Researcher: Here are the two sequences. Residues are numbered sequentially along each chain.
Target, an exonuclease from Rhodobacterales, possibly one domain of it: MPDGDFQFIALDVETACGDSASICQIGIACVGHDDTIHMWSVYVDPQMAFAPFNTQLHGIGADTVRGAPTFAQIWPAMVPLLSRHPMVQHSRFDEKAINAACRAHQLPRPRLT
Starting antibody Fv, heavy chain then light chain: VH: EVQLVQSGAEVKKPGASVKVSCKASGYDFTSYRMYWVRQAPGQGLEWIGEINPGRGRTNFNEKFKSRATLTVDTSTSTAYLELSSLRSEDTAVYYCARLGLFDYWGQGTLVTVSS VL: DIQMTQSPSSLSASVGDRVTITCKASQNVYRSLAWFQQKPGKAPKGLIRSADSLLSGVPSRFSGSGSGTDFTLTISSLQPEDFATYYCQQVFMVPFTFGQGTKVEIK

The two are predicted to dock like this:
């Protein structure tokens, strides 16, 4: 996980199919107090099939995420980072996907500002 | 049959740029990310970055972010790595790769940076 | 960045020997760990994904184990074609870093 003291974090997700809980990648932009941008990305095993349309859009398929953590495994490790910093770049799509994945795995959602 | 065919060896002077091509065939080019890896003589493997051919999104090793550009041409199923402001330590074999259940690697492109 | 450290850096072995190579990650990479084989003058070749899943066409004498930070590649009975350099790579978080390599040589 990225560590450090950041000005804010921007979060972006990709989904494997039409199911909002099907997160297969989480991207994190950490913006430092000197305005430098540090980009991080992790693959997530959505534990469901990939729709061809989604794979065509983002290049991620079942083979890409083999061995990746599930959302339940990775999300608790991300929460400390997300909770310590303001969140300023997320879409309704990203928010909906994270909420759906948290509900599906019975995980708490961090406060998003 | 999946193939990744790279451009030929290059000799460059310090400060120049190089553009290595990787032509893909035998699979749906836009359905898999393309990785770039390099290996200096007698050294290990170093991941440079990746590109999503469908959207053009990239991720880079921070070490290369300011000097490397990854692009694709979907009409020719070709990926490109451009590395600028070359230094002698950039002398290496550069590989493209498509990873998954089967690993497919280009044959490598030797880039030599010398005065 | 996540550092990957392989042990040993090199080893000498005979045909038929059991060979074990370890890979340690500087932080948890879960099971997002791959192993590659590389012969001189050739591109790397994938062996194992997901810590323990053999890629298609890889001989069953190769096996992988581990999760989290500690991983092992095992060759149960070394064959002449297995003399090569082996690399681990974490594919959990960008940048996807490699270990420094382990050279397996003929004794």
């Amino acid at each position: 996980m990225p560590d450090g003291d950041f000005q804010f974090i921007a979060l972006d997700v990709e989904t494997a199919c039409g199911d909002s809980a099907s997160i297969c990648q989480i991207g994190i932009a950490c913006v430092g107090h000197d305005d430098t941008i540090h980009m991080w990305s992790v693959y997530v095993d959505p534990q469901m099939a990939f729709a061809p349309f989604n794979t065509q859009l983002h290049g991620i398929g079942a083979d890409t995420v083999r061995g990746a953590p599930t959302f339940a495994q990775i999300w608790p490790a991300m929460v400390p980072l997300l909770s310590r910093h303001p969140m300023v770049q997320h879409s309704r799509f990203d928010e909906k996907a994270i909420n759906a994945a948290c509900r599906a795995h019975q995980l708490p959602r961090p406060r998003l500002t | 049959e999946v193939q990744l065919v790279q451009s030929g060896a290059e000799v460059k002077k310090p400060g120049a740029s190089v553009k290595v091509s990787c032509k893909a065939s035998g699979y749906d080019f836009t359905s898999y990310r393309m990785y770039w890896v390099r290996q200096a003589p007698g050294q290990g493997l170093e991941w440079i970055g990746e590109i999503n051919p469908g959207r053009g999104r990239t991720n880079f090793n921070e070490k290369f972010k300011s000097r490397a550009t990854l692009t694709v041409d979907t009409s020719t199923s070709t990926a490109y790595l451009e590395l600028s402001s070359l230094r002698s330590e950039d002398t290496a074999v550069y590989y493209c790769a498509r990873l998954g259940l089967f690993d497919y690697w280009g044959q490598g492109t030797l880039v030599t940076v010398s005065s | 960045d996540i550092q990957m450290t392989q042990s040993p850096s090199s080893l000498s072995a005979s045909v038929g020997d059991r060979v074990t190579i370890t890979c340690k990650a500087s932080q948890n990479v879960y099971r997002s760990l791959a192993w590659f084989q590389q012969k001189p003058g050739k591109a790397p070749k994938g062996l194992i994904r997901s810590a323990d899943s053999l890629l298609s066409g890889v001989p069953s004498r190769f096996s992988g184990s581990g999760s989290g930070t500690d991983f092992t590649l095992t060759i149960s009975s070394l064959q002449p074609e297995d003399f090569a350099t082996y690399y681990c790579q974490q594919v959990f978080m960008v940048p996807f870093t490699f270990g420094q390599g382990t050279k397996v040589e003929i004794k």
Where does it sit?

Modeller: On the target, the site combines the strand residues D12, E14, Q25 and I37–Y43 with the helical stretch T55–H58, the loop R66–P69 and nearby Q73, I74 and A77. Heavy-chain R55 and R57 form salt bridges with the acids D12 and E14, and heavy-chain R33 reaches Q25 and H58. Light-chain F92, M93 and V94 lie along the M39–Y43 strand, while light-chain Y30 covers P69, Q73 and I74. Structures and binding effects alike are computed, plausible perhaps, but not measured.

Researcher: Take heavy-chain R33S first. What does R33 do, and what follows?

Modeller: R33 hydrogen-bonds to target Q25 and to the backbone of H58, and packs against G59 and I60. The R33S design is predicted to bind more weakly, so R33 stays. The model doesn't settle where S33 goes. Serine is probably too short to replace arginine's reach.

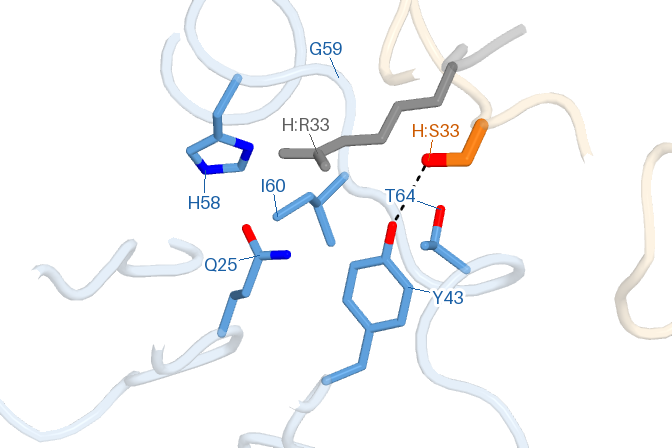
Heavy-chain R33S, with the old side chain gray, the new one orange and target residues Q25, Y43, H58, G59, I60 and T64 blue. Each close-up shows one of several predicted models, with close polar atoms joined by dashes; the text counts only contacts that most of the models share.

Researcher: And light-chain Y30W, where one aromatic replaces another?

Modeller: Y30 packs on target P69, Q73 and I74 and hydrogen-bonds to the backbone of Q73. With W30, the design outperforms the start in silico and becomes the best design so far. W30 still covers P69 and Q73 but loses the hydrogen bond, while light-chain F92 gains backbone pairing with Y43. Tryptophan's larger aromatic face may compensate.

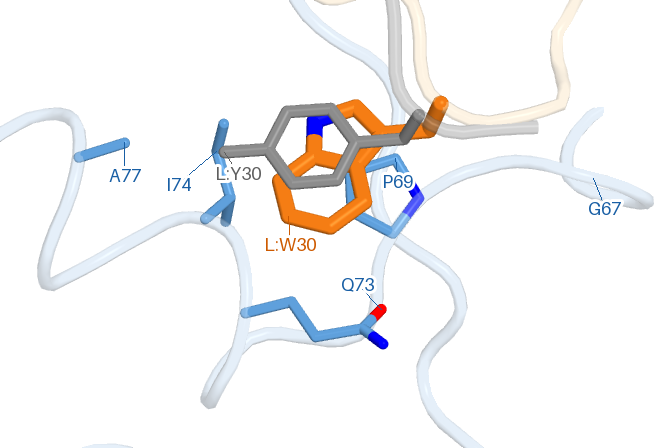
Light-chain Y30W beside target residues G67, P69, Q73, I74 and A77.

Researcher: Now two changes together: heavy-chain L101D and light-chain R49F.

Modeller: L101 packs on target D63 and hydrogen-bonds to it through its own backbone; R49 has no steady contact. The modelled interface deteriorates badly, and neither change is kept. Neither new side chain is placed reliably. An acid facing D63 would plausibly be repelled, though the pair can't be separated.

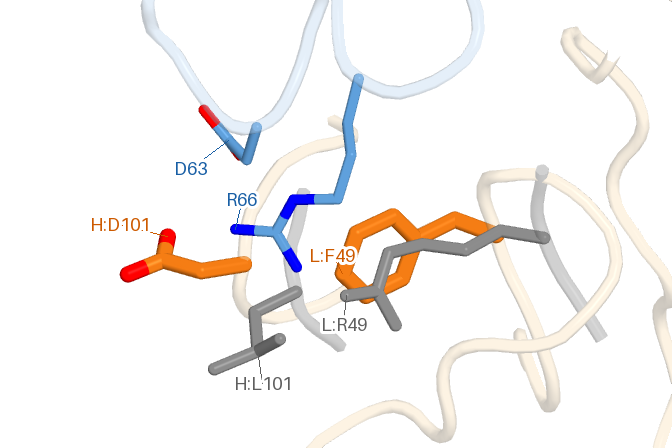
Heavy-chain L101D and light-chain R49F, with target residues D63 and R66.

Researcher: What about heavy-chain S31D, at the edge of the site?

Modeller: S31 only grazes target T55, Q56 and G59. Even so, the design is expected to be a much weaker binder, and S31 remains. D31 has no dependable position in the model, and the contacts don't explain so large a drop.

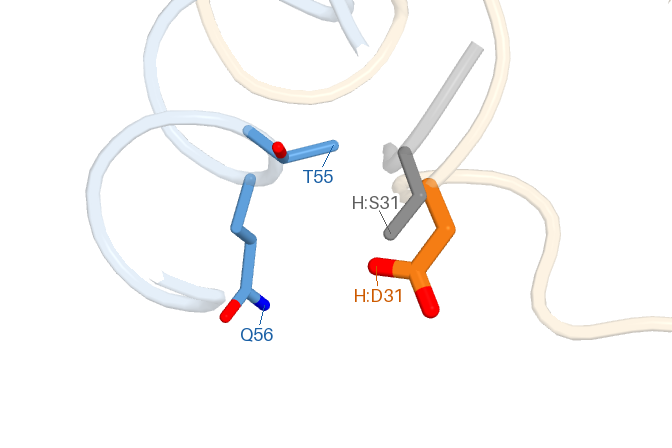
Heavy-chain S31D near target residues T55 and Q56.

Researcher: Next, heavy-chain M34I with light-chain V94T.

Modeller: M34 doesn't steadily touch the target. V94 pairs backbone to backbone with target S41 and packs on it. This design is superior by the score, so both changes carry forward. I34 still makes no steady contact; T94 keeps the pairing and adds a side-chain hydrogen bond to the S41 backbone. Threonine's hydroxyl may help at this polar strand edge, but M34I could contribute too.

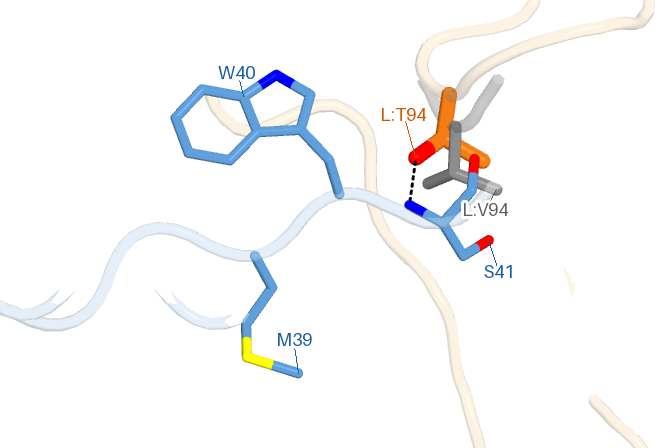
Light-chain V94T alongside target residues M39, W40 and S41.

Researcher: Heavy-chain Y32H, on its own?

Modeller: Y32 lies lightly against target G59 and D63. The prediction hardly moves, and the best design so far keeps Y32. H32 makes the same light contacts, which probably explains the similar result.

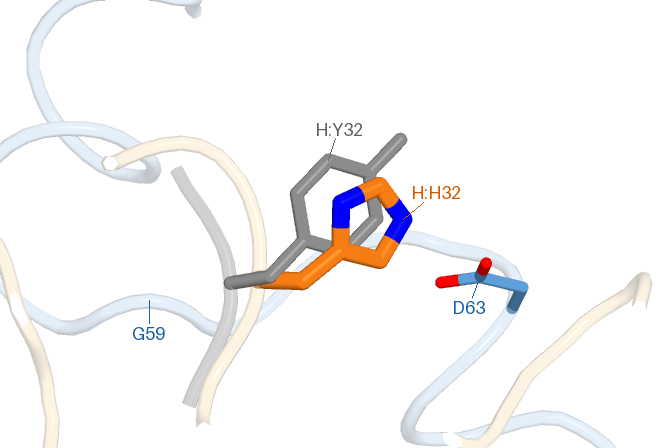
Heavy-chain Y32H near target residues G59 and D63.

Researcher: Does position 30 of the light chain need an aromatic? Consider W30L.

Modeller: W30 now packs on target P69, Q73 and I74. With L30, the design underperforms in silico by a wide margin, so W30 stays. Leucine still meets P69 and Q73 but not I74. Elsewhere, heavy-chain R33 swaps its bond to the H58 backbone for contact with Y43, and light-chain R31 loses its backbone pairing with G67. Leucine's smaller, non-aromatic side chain likely covers this patch less well.

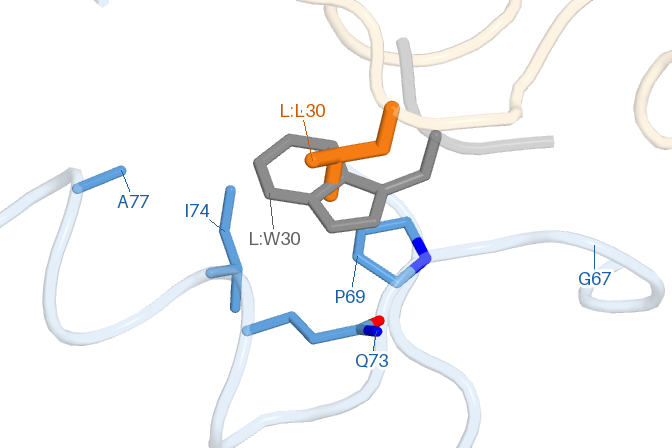
Light-chain W30L with target residues G67, P69, Q73, I74 and A77.

Researcher: Then heavy-chain R33N plus light-chain M93W.

Modeller: R33 has its bonds to target Q25 and the H58 backbone, and M93 packs on M1, W40 and V42. The pair is predicted to bind far more weakly, and both original residues stay. Neither replacement settles into a clear position. Asparagine, like serine, is shorter than arginine, but M93W may share the blame.

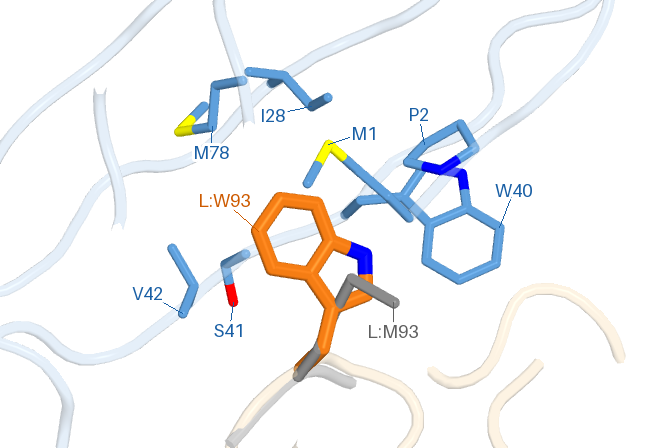
Light-chain M93W with target residues M1, P2, I28, W40, S41, V42 and M78.

Researcher: Light-chain T94G and F96Y together?

Modeller: T94 pairs with target S41 through its backbone and also bonds to the S41 backbone through its side chain; F96 packs on Y43. The design is inferior by the score, and heavily so, leaving T94 and F96 in place. The model is unsure of both new residues. Glycine has no side chain to make T94's extra bond, a possible cause, but F96Y isn't tested apart.

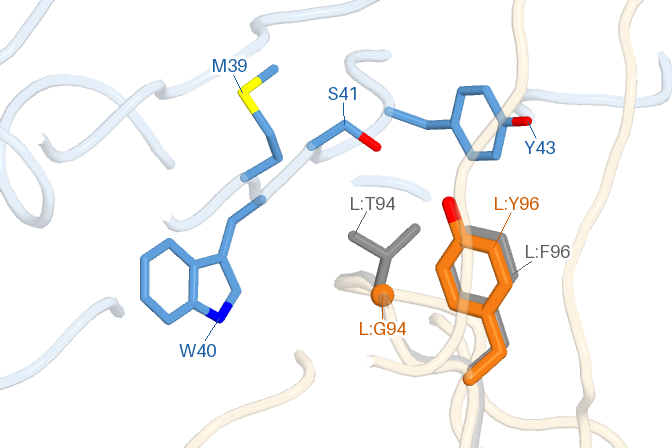
Light-chain T94G and F96Y with target residues M39, W40, S41 and Y43.

Researcher: Here are four at once: heavy-chain Y32H and L101A, light-chain S32A and S53E.

Modeller: Y32 grazes target G59 and D63, and L101 contacts D63. S32 pairs with G67 through its backbone, while its side chain bonds to the backbones of G67 and A68. S53 hydrogen-bonds to R66. Together, the changes give an improved modelled interface, and all four carry forward. E53 forms a salt bridge with R66; A32 keeps only the backbone pairing, A101 loses D63, and H32 still grazes its neighbors. The opposite charges at E53 and R66 are a plausible gain, but no single change can be credited.

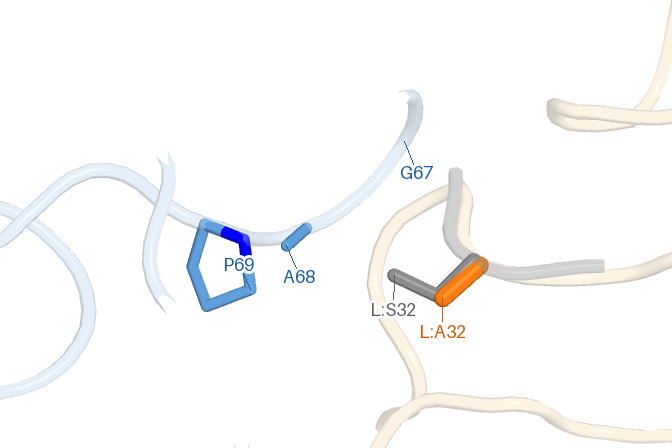
Light-chain S32A with target residues G67, A68 and P69.

Researcher: So what of heavy-chain G54A with light-chain E53L?

Modeller: G54 lightly touches target Q56 and L57, and E53 holds its salt bridge with R66. This design is expected to be a weaker binder, so neither change is kept. A54 touches the same residues; L53 packs on R66 but can't form a salt bridge. That lost charge pairing may matter, though the two changes come together.

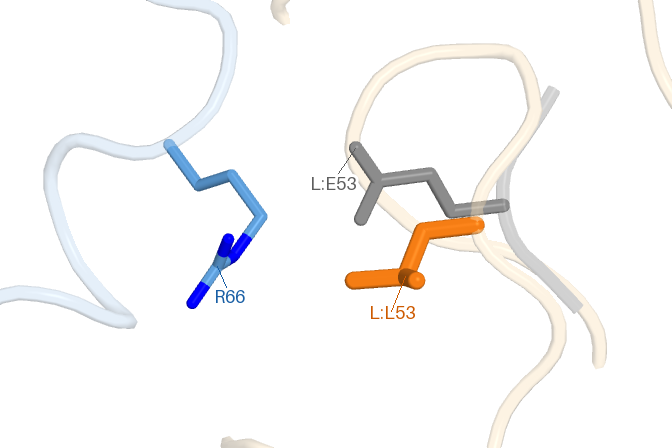
Light-chain E53L beside target residue R66.

Researcher: Heavy-chain N52S and light-chain S50K?

Modeller: N52 hydrogen-bonds to the backbone of target L57 and packs on H58; S50 bonds to the backbone of R66 and packs on that residue. The score stays about level, and the best design so far is unchanged. S52 bonds to the backbones of L57 and H58, while K50 packs on R66 and G67 without S50's hydrogen bond. Serine's remaining polarity may let it stand in for asparagine.

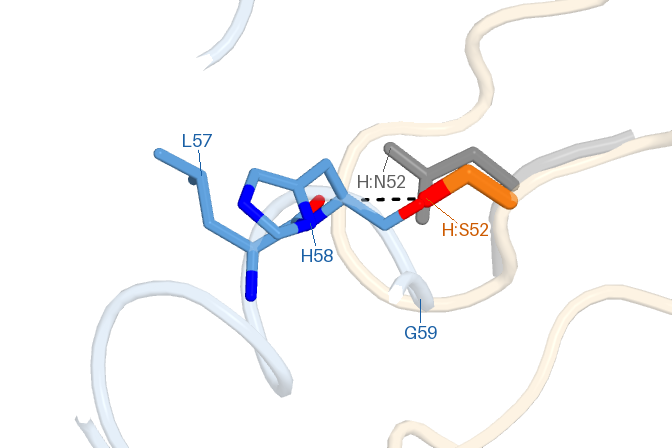
Heavy-chain N52S with target residues L57, H58 and G59.

Researcher: Heavy-chain S31N, with light-chain A32S restoring the earlier serine?

Modeller: S31 grazes target T55 and G59, and A32 has its backbone pairing with G67. Again there is no real predicted difference, so S31 and A32 remain. N31 packs on T55, and S32 regains side-chain bonds to the backbones of G67 and A68. Those additions bring no visible benefit, perhaps because the G67 pairing is present either way.

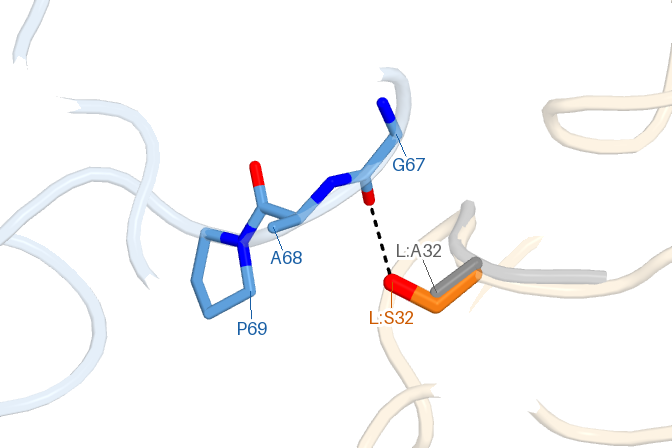
Light-chain A32S with target residues G67, A68 and P69.

Researcher: Now heavy-chain N52A and light-chain V91Y.

Modeller: N52 bonds to the L57 backbone and packs on H58 of the target; V91 only brushes Y43. The new design outperforms its predecessor in silico, and both changes carry forward. A52 keeps the H58 packing but loses the hydrogen bond. Y91 packs on R66 and bonds to its backbone. Tyrosine's larger, polar aromatic side chain may account for the gain, though the changes aren't separated.

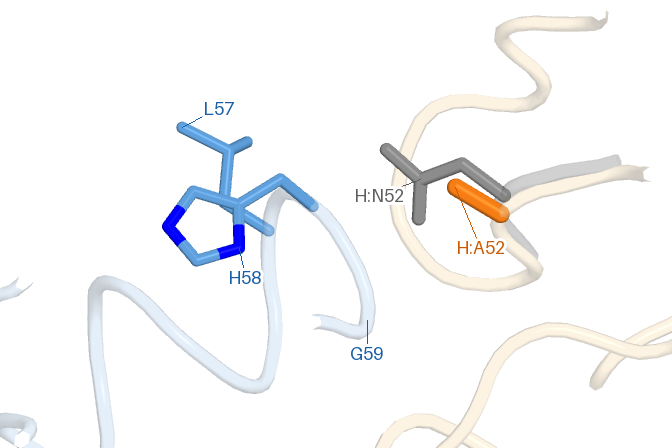
Heavy-chain N52A with target residues L57, H58 and G59.

Researcher: And heavy-chain S31D again, this time with light-chain F96H?

Modeller: S31 grazes target T55 and G59, and F96 packs on Y43. The score is essentially unchanged, so neither is adopted. D31 makes only light contacts with T55, Q56 and G59, and H96 merely brushes Y43. The contacts don't explain why S31D looks so much milder here than alone in the earlier background.

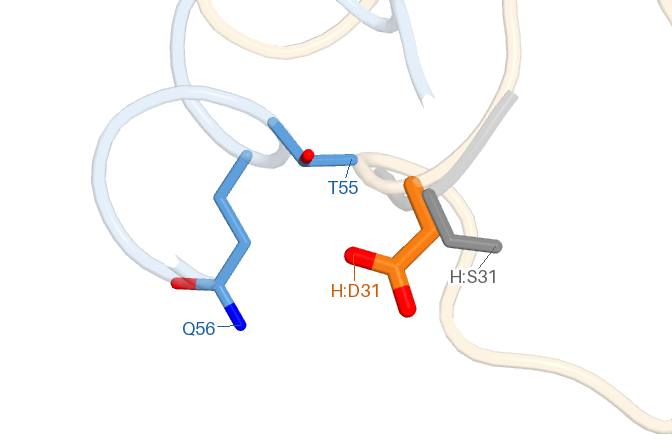
Heavy-chain S31D near target residues T55 and Q56.

Researcher: Which design stands as the overall best?

Modeller: The one carrying N52A and V91Y, along with all the changes kept before them. It is predicted to bind far more tightly than the start.
Overall best design, heavy chain then light chain: VH: EVQLVQSGAEVKKPGASVKVSCKASGYDFTSHRIYWVRQAPGQGLEWIGEIAPGRGRTNFNEKFKSRATLTVDTSTSTAYLELSSLRSEDTAVYYCARLGAFDYWGQGTLVTVSS VL: DIQMTQSPSSLSASVGDRVTITCKASQNVWRALAWFQQKPGKAPKGLIRSADELLSGVPSRFSGSGSGTDFTLTISSLQPEDFATYYCQQYFMTPFTFGQGTKVEIK

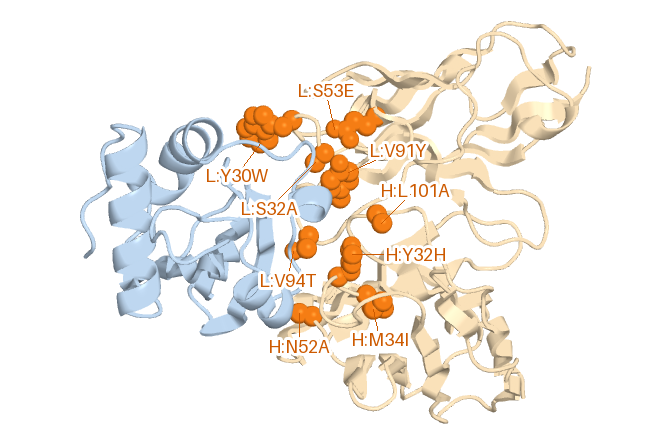
The whole final complex, with the target pale blue, the binder pale orange and the side chains that differ from the start shown as orange spheres.

Researcher: What does this target want from a binder?

Modeller: The predictions favor a long, basic, hydrogen-bonding side chain at heavy-chain 33: serine fares worse, as does asparagine alongside M93W. Heavy-chain R55 and R57 suit the acids D12 and E14, although neither arginine is tested by a change. Heavy-chain 52 tolerates small residues, and 101 can lose its D63 contact within an improved combination; an acid there looks risky.

On the light chain, position 30 favors a large aromatic, tryptophan over tyrosine and both over leucine, against P69 and Q73. Position 94 should keep its pairing with S41; threonine looks suitable and glycine doubtful. Around R66, an acid at 53 and tyrosine at 91 appear favorable, though neither is isolated. F92 and M93 supply greasy contact with the V42 region, and tryptophan at 93 is suspect. At 96, phenylalanine packs on Y43, but histidine seems tolerable. Heavy-chain S31D remains unresolved, so it is best treated with caution.